# Editing a nanobody against a periplasmic hemin-binding protein

A tyrosine on a strand of the periplasmic hemin-binding protein from Enterobacterales offers a binder both an aromatic ring and a hydroxyl group. The site around it includes methionines, a leucine, a histidine and an arginine. Nothing here is measured: the structures and the effects on binding all come from a model that predicts structure.

Target sequence: MKKVRVIAEATHREADGETLRATLRQELATLPSSELNKRVLFILNHGGMTAMAAGQQTGADAAIRAAGLRNAMQGVNRYQPLSQEGVIASQPDLVVISQDGVKAMGGEDNLWALPGLAQTPAGRNKQVLQVEDMALLGFSVRTPQAILQLRAKAEQLP

Starting nanobody: EVQLVESGGGLVQPGGSLRLSCAASGRISLDYMLGWFRQAPGQEREFVALILWDNGSADYSDSAKGRFTISRDNAKNTVYLQMNSLKPEDTGVYFCAALDLEANRIKYWGQGTQVTVSS

The predicted pose of the binder on its target:
């Protein structure tokens, strides 16, 4: 049951183990069973600060893997500042960012102005998914729906 | 739970220096950035400097770059802001803050320490 384990990792923070696992198993049947070779870059942005990327061992990483997708930030643990070289090297097909993060940068057009992002497949095709702040990272009833939303978006990529 | 207590504020002449400290009580997650925001009278709080607790990666506002240096001492659960070449425009209340990157929000604020730059 590797999907149950991956979903539990995405939601395990502060979680009550056995009741949460039972709930996640019930919702597993609605999640995709196949993997896509699409890379996702999860960006955290607070106005005035350098944007951060979510690497491995983060809630965002667990949600990306639960959707059957790849984290564009390979070989990097936890959060790292975005750099032009790192963004270009990561070659994301899709950017995920919170709705508040987009608002804080002044709109979606400013997202694509981040250094290096326009030179990636996601930037060339302007592929972004805006999520509610807690939907992918938090322990909530919305987590399976957010994973499905992420998967549905990824299935529509070129 | 984390509590943040600032110290080191005061009155200083233009061109002078101050060193702010922020002592954190409790466990600091590796996914936190700690640092400083400031607020002048009649203005909103603005970002000054943050440091990633995990590896010490630092970020600065444009007004702080080249004049301020943020550092951390993980063993003492303490963050420092060395402020040099102070200008009257730096006057304000300086707040220590902990940004939780997993929650994508400032989770804790300190009480603030007053910095006044005046001749």
């Amino acid at each position: 049951m590797k999907k149950v384990r991956v979903i539990a990792e995405a939601t395990h923070r502060e979680a009550d183990g056995e009741t949460l696992r039972a709930t996640l198993r019930q919702e597993l049947a609605t999640l995709p069973s196949s993997e896509l070779n699409k890379r996702v870059l999860f960006i955290l942005n607070h106005g005035g600060m350098t944007a951060m990327a979510a690497g491995q061992q983060t809630g965002a990483d667990a949600a990306i893997r639960a959707a059957g997708l790849r984290n564009a930030m390979q070989g990097v643990n936890r959060y790292q500042p975005l750099s032009q070289e790192g963004v270009i090297a990561s070659q994301p097909d899709l950017v995920v960012i919170s709705q508040d993060g987009v608002k804080a940068m002044g709109g979606e057009d400013n997202l694509w102005a981040l250094p290096g992002l326009a030179q990636t497949p996601a930037g060339r095709n302007k592929q972004v998914l805006q999520v509610e702040d807690m939907a992918l990272l938090g322990f909530s009833v919305r987590t399976p729906q957010a994973i499905l939303q992420l998967r549905a978006k990824a299935e529509q990529l070129p | 739970e984390v509590q943040l207590v600032e110290s080191g504020g005061g009155l200083v002449q233009p061109g002078g220096s101050l060193r702010l400290s922020c002592a954190a009580s409790g466990r600091i997650s590796l996914d936190y950035m700690l640092g400083w925001f400031r607020q002048a009278p009649g203005q909103e709080r603005e970002f000054v400097a943050l440091i990633l607790w995990d590896n010490g990666s630092a970020d600065y506002s444009d007004s702080a770059k080249g004049r301020f240096t943020i550092s951390r001492d993980n063993a003492k659960n303490t963050v420092y802001l060395q402020m040099n070449s102070l200008k009257p425009e730096d006057t304000g209340v300086y707040f220590c803050a902990a940004l939780d990157l997993e929650a994508n929000r400032i989770k804790y604020w300190g009480q603030g320490t007053q910095v006044t730059v005046s001749s």

Numbering is sequential along each chain and follows no antibody scheme. Each mutant makes one edit to the running best, initially the starting nanobody, and is compared with it.

## CDR3 and the target's Tyr79

Leu101Ile changes a CDR3 leucine that rests against the target's Leu44, Met52 and Tyr79, all on strands. The mutant is predicted to bind worse. The nanobody shifts, and the isoleucine keeps only Tyr79. The binder's Leu52 gains the target's Met52, while its Asn104 loses the target's Leu44. Isoleucine branches closer to the backbone than leucine, which probably suits this patch less well.

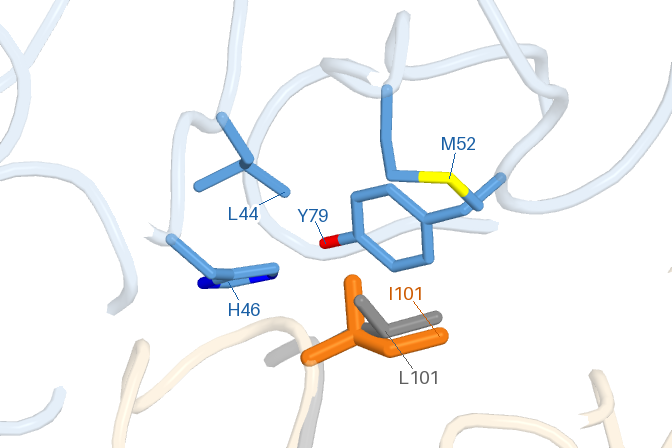
Leu101Ile, with the old side chain gray, the new one orange, and the target's Leu44, His46, Met52 and Tyr79 blue. Dashes in these pictures mark polar contacts in a single prediction; the discussion ignores those that don't recur across predictions.

Glu102Tyr replaces a glutamate that forms a salt bridge with the target's Arg13, lies against Thr58 and Tyr79, and hydrogen bonds to Tyr79 and the Gly59 backbone. The predicted effect is strongly negative. The model cannot place this mutant reliably. A bulky, neutral ring presumably cannot reproduce the carboxylate's polar contacts.

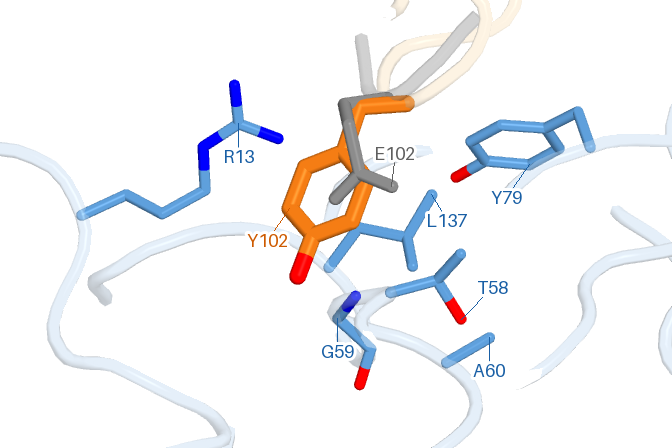
Glu102Tyr laid onto the earlier pose, near the target's Arg13, Thr58, Gly59 and Tyr79.

Glu102Gln offers those same partners an amide of similar size. By the model, this mutant is far less likely to bind, and its position on the target is uncertain. Taken with the tyrosine, this suggests that the site needs the carboxylate's charge or its ability to accept hydrogen bonds at both oxygens.

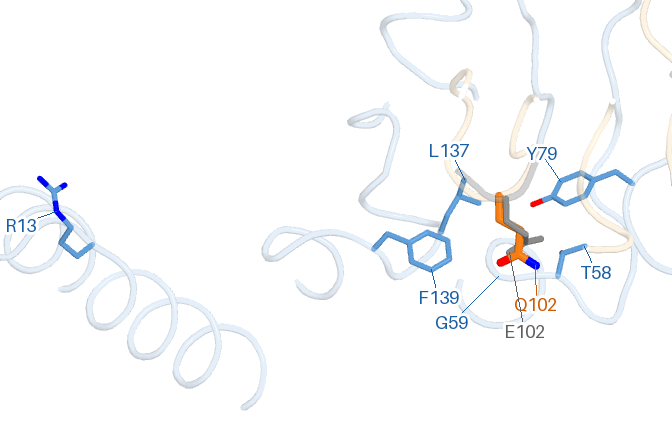
Glu102Gln beside the target's Arg13, Thr58, Gly59 and Tyr79.

## The target's His46 and Arg78 loops

Asn104Asp alters a CDR3 residue that touches the target's Leu44 and His46 and hydrogen bonds to the histidine. The mutant is expected to be a stronger binder and becomes the running best. Aspartate keeps the hydrogen bond and the Leu44 contact, and also meets the target's Met134. A charged acceptor may make a better partner for histidine with little change in shape.

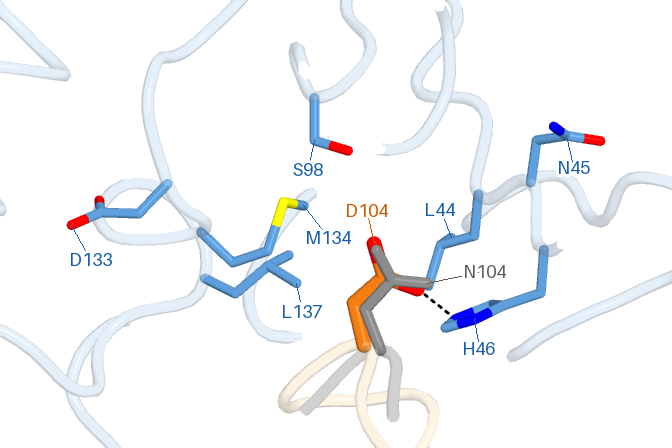
Asn104Asp among the target's Leu44, His46 and Met134.

In CDR1, Asp31Gln replaces an aspartate that forms a salt bridge with the target's Arg78 and leans on Tyr79. The edit is predicted to destabilize the complex. Glutamine touches both residues, but the salt bridge passes to the binder's Asp54. That substitute pairing apparently does not repay the loss.

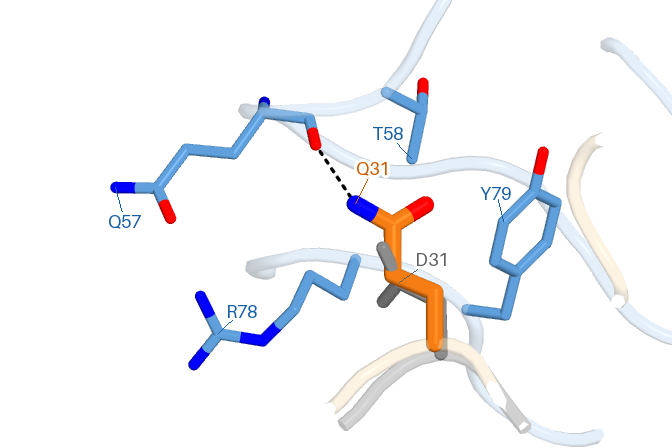
Asp31Gln next to the target's Arg78 and Tyr79.

## Around the target's Met49

Met33Lys changes a CDR1 methionine that only grazes the target's Met49. This mutant is predicted to bind much worse. No dependable arrangement emerges, so contacts cannot explain the result. One possibility is that lysine buries a charge without a partner.

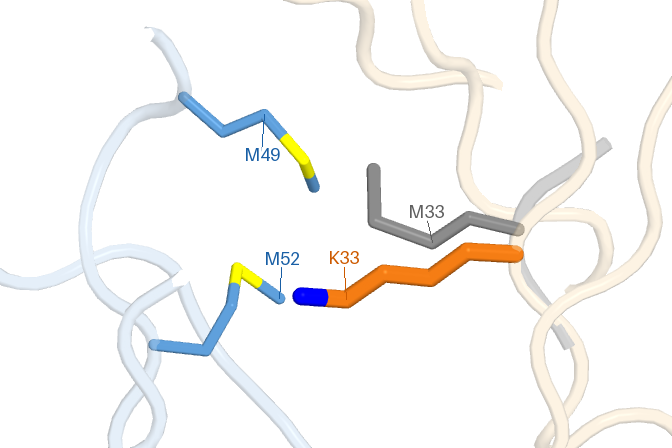
Met33Lys superimposed on the earlier pose, with the target's Met49 and Met52.

Leu99Arg replaces a CDR3 leucine lying against the target's His46 and Met49. The predicted effect is positive, and the edit joins Asn104Asp in the running best. Arginine keeps only the Met49 contact, and the binder's framework Phe37 now meets that methionine too. No new salt bridge to the target appears, so the gain may come from closer packing around Met49.

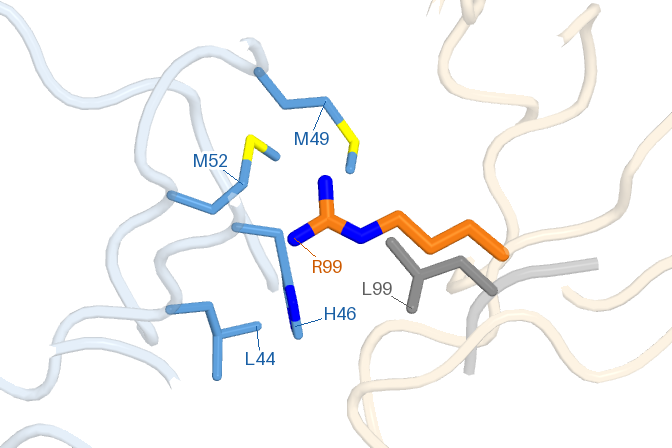
Leu99Arg beside the target's Leu44, His46, Met49 and Met52.

## CDR3 and the target's Leu44

Leu101Ile is now made alongside Arg99 and Asp104, with the leucine still touching the target's Leu44, Met52 and Tyr79. The mutant is expected to be a much weaker binder. Isoleucine loses Met52 and makes a backbone hydrogen bond to the target's His46 as the nanobody moves. The binder's Met33, Asn55 and Asp59 gain contacts, but its Asp31, Phe37 and Phe47 lose their hold on the target's Tyr79, Met49 and Gly48, respectively. The altered branching again seems to disturb the wider fit.

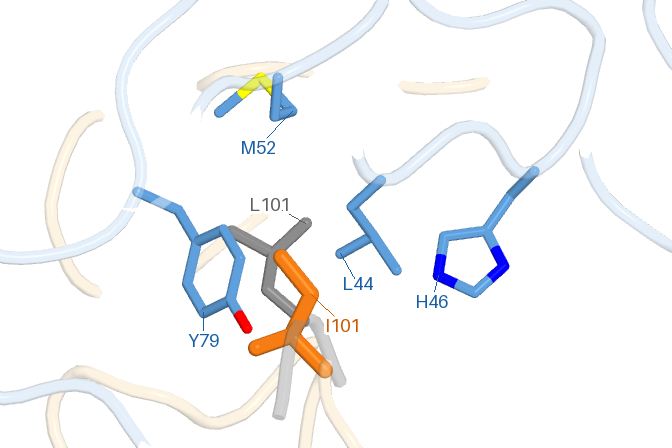
Leu101Ile with the target's Leu44, His46, Met52 and Tyr79.

Asp104Tyr replaces the aspartate, which in the running best touches the target's Leu44 and His46 and hydrogen bonds to the latter. By the model, binding becomes far less likely, and no convincing complex forms. Since asparagine and aspartate both fit here, the ring is probably too large.

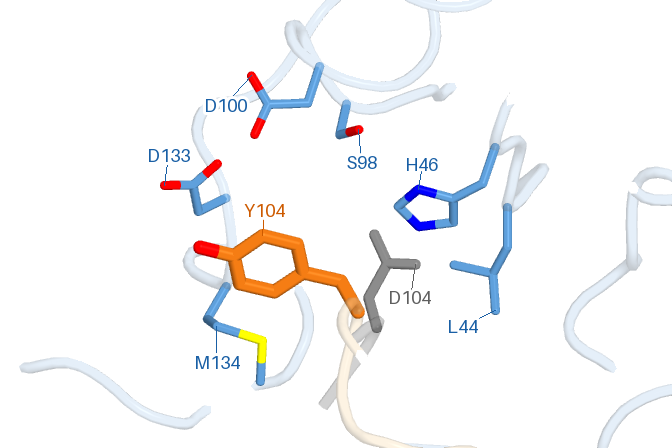
Asp104Tyr laid onto the earlier pose, near the target's Leu44, His46 and Met134.

## The target's Thr50 and nearby strands

In CDR2, Asp59Tyr changes a residue that sits against the target's Thr50 and hydrogen bonds to its side chain and backbone. The edit is predicted to destabilize the complex greatly. Tyrosine touches Thr50 and Pro81 but makes neither bond. The added nonpolar contact seems a poor trade for a polar anchor.

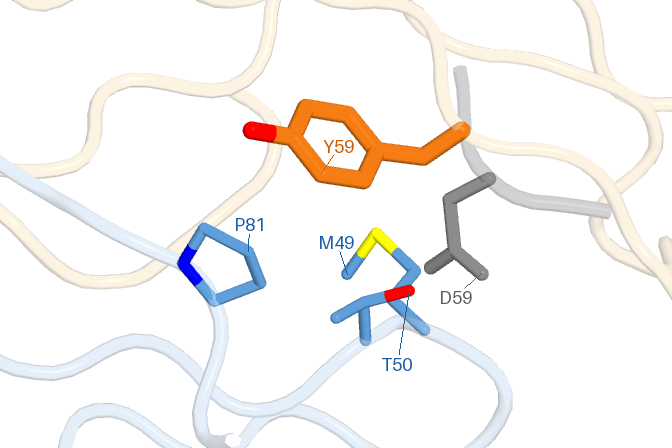
Asp59Tyr beside the target's Met49, Thr50 and Pro81.

Leu101Pro edits the leucine that spans the target's Leu44, Met52 and Tyr79. The predicted effect is large and negative, with no trustworthy placement of the nanobody. Proline has less reach and restricts the backbone, so it may both vacate the patch and bend CDR3.

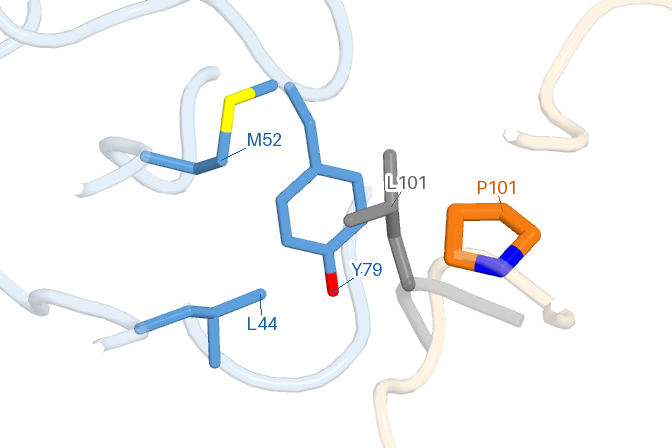
Leu101Pro overlaid on the earlier pose, with the target's Leu44, Met52 and Tyr79.

Leu50Ser puts a small polar residue in place of a CDR2 leucine that contacts the target's Met49. Predicted binding is about the same, and the running best keeps leucine. Serine hydrogen bonds to the target's Thr50, and the nanobody shifts. Its Met33, Phe37 and Leu52 gain contacts, while its Leu30 leaves the target's Arg78 and its Asp59 loses part of its grip on Thr50. These changes plausibly cancel.

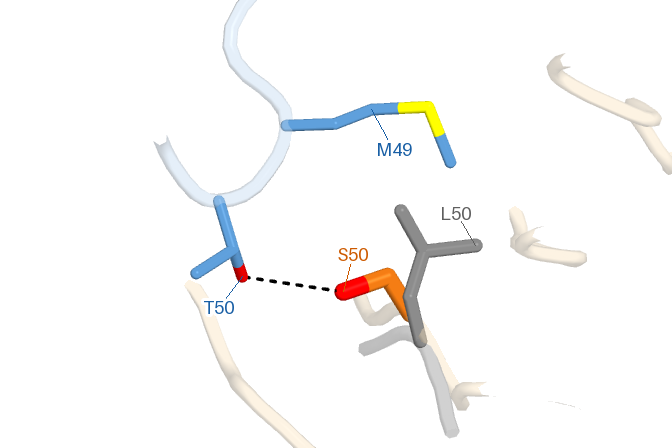
Leu50Ser next to the target's Met49 and Thr50.

## The target's Asn77 to Pro81, and Met52

Asn55Lys changes a CDR2 asparagine that only brushes the target's Gln80. The mutant is predicted to bind better and becomes the running best, retaining Arg99 and Asp104. Lysine hydrogen bonds to the target's backbone at Asn77 and Tyr79, and the binder's Leu52 settles against the target's Met52. The longer side chain probably reaches carbonyl oxygens that asparagine cannot in this pose.

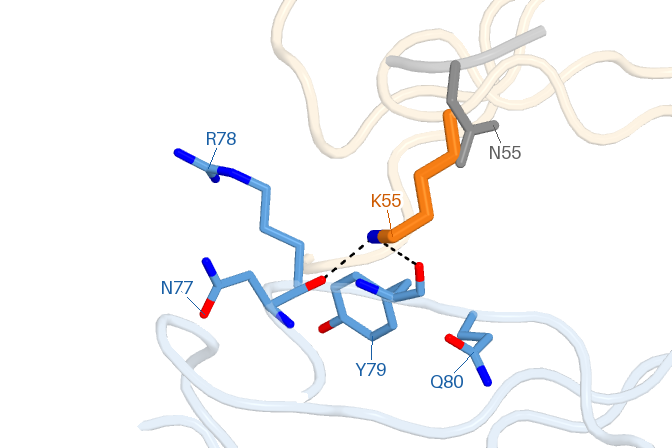
Asn55Lys along the target's Asn77, Arg78, Tyr79 and Gln80.

Leu52Ile edits that CDR2 leucine, now resting on the target's Met52. A much weaker binder is expected. Isoleucine hardly reaches the methionine, the nanobody moves, and the binder's Ser57 parts from the target's Pro81. As at position 101, side-chain shape appears to matter even when hydrophobicity is preserved.

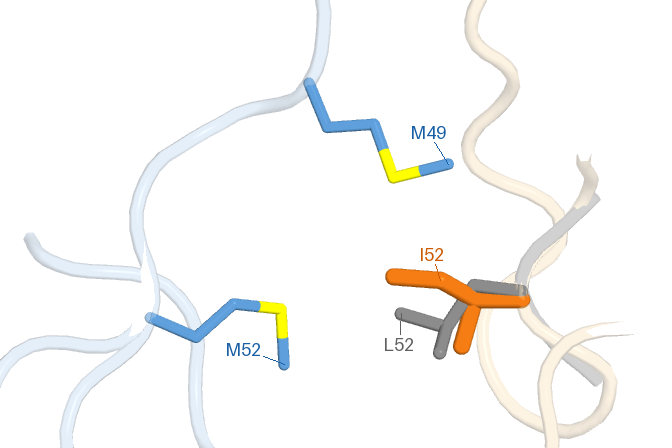
Leu52Ile with the old binder laid onto the new pose, near the target's Met49 and Met52.

Leu101Asn places an amide where leucine meets the target's Leu44, Met52 and Tyr79. This mutant is predicted to bind far worse, and the model settles on no clear pose. Asparagine branches like leucine, but its amide is probably costly to bury against nonpolar side chains.

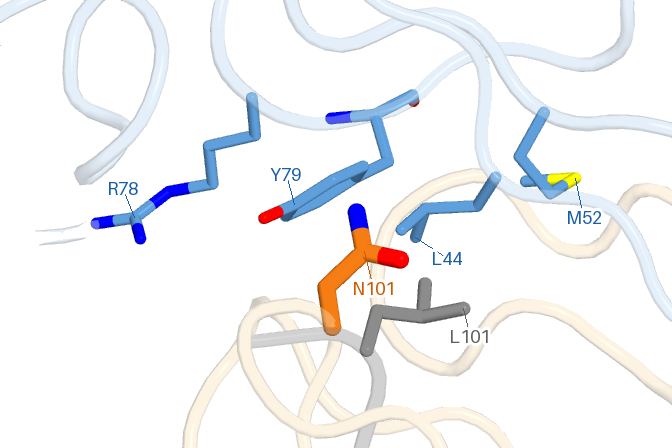
Leu101Asn superimposed on the earlier pose, with the target's Leu44, Met52, Arg78 and Tyr79.

Ser57Gly removes a CDR2 side chain that touches the target's Pro81. The predicted effect is strongly negative. Glycine makes no lasting contact with the target. So small a contact may not explain the whole effect, and added loop flexibility could contribute.

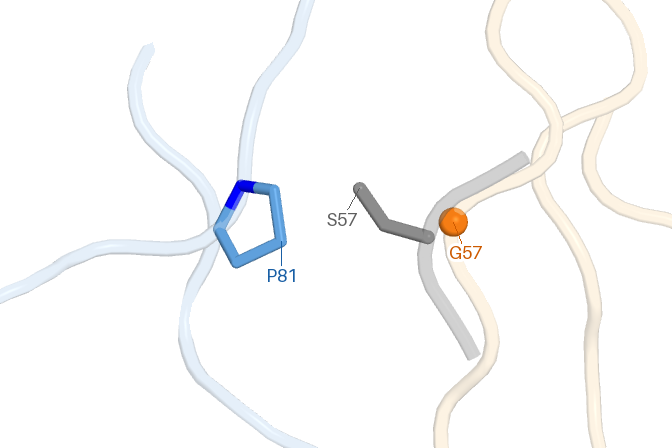
Ser57Gly beside the target's Pro81.

## The whole interface

The best design overall carries Asn55Lys, Leu99Arg and Asn104Asp. It is predicted to bind far better than the starting nanobody, and its interface is modelled with confidence.

Final sequence: EVQLVESGGGLVQPGGSLRLSCAASGRISLDYMLGWFRQAPGQEREFVALILWDKGSADYSDSAKGRFTISRDNAKNTVYLQMNSLKPEDTGVYFCAARDLEADRIKYWGQGTQVTVSS

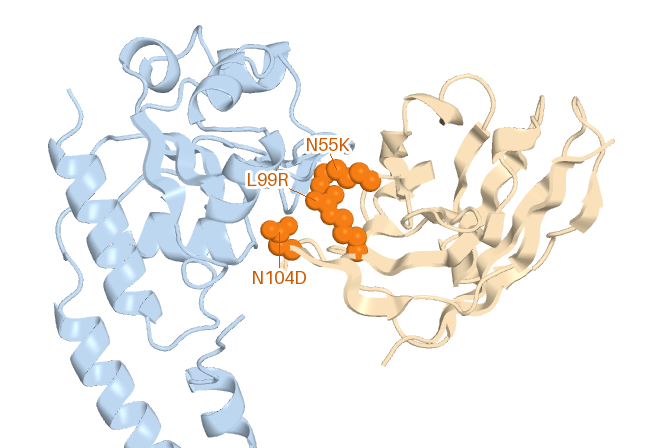
The final complex, with the target pale blue, the binder pale orange, and the side chains that differ from the start as orange spheres.

The predictions favor a nonpolar center with a close fit. That means leucine at binder position 101 against the target's Leu44, Met52 and Tyr79, and leucine at 52 against Met52. The binder's Phe37, Phe47, Leu50 and Arg99 surround the target's Met49, although position 50 also tolerates serine.

Around this center, the predictions favor carboxylates on the binder: Asp31 for the target's Arg78, Asp59 for Thr50, Asp104 for His46, and Glu102 for Tyr79 and the Gly59 backbone. Glu102's initial salt bridge to the target's Arg13 is absent from the final complex. In CDR2, lysine is favored at 55 to reach the target's backbone, and serine at 57 beside its Pro81.

By the model, the edits to avoid are isoleucine at 52 or 101, proline or asparagine at 101, tyrosine at 59, 102 or 104, glutamine at 31 or 102, lysine at 33, and glycine at 57.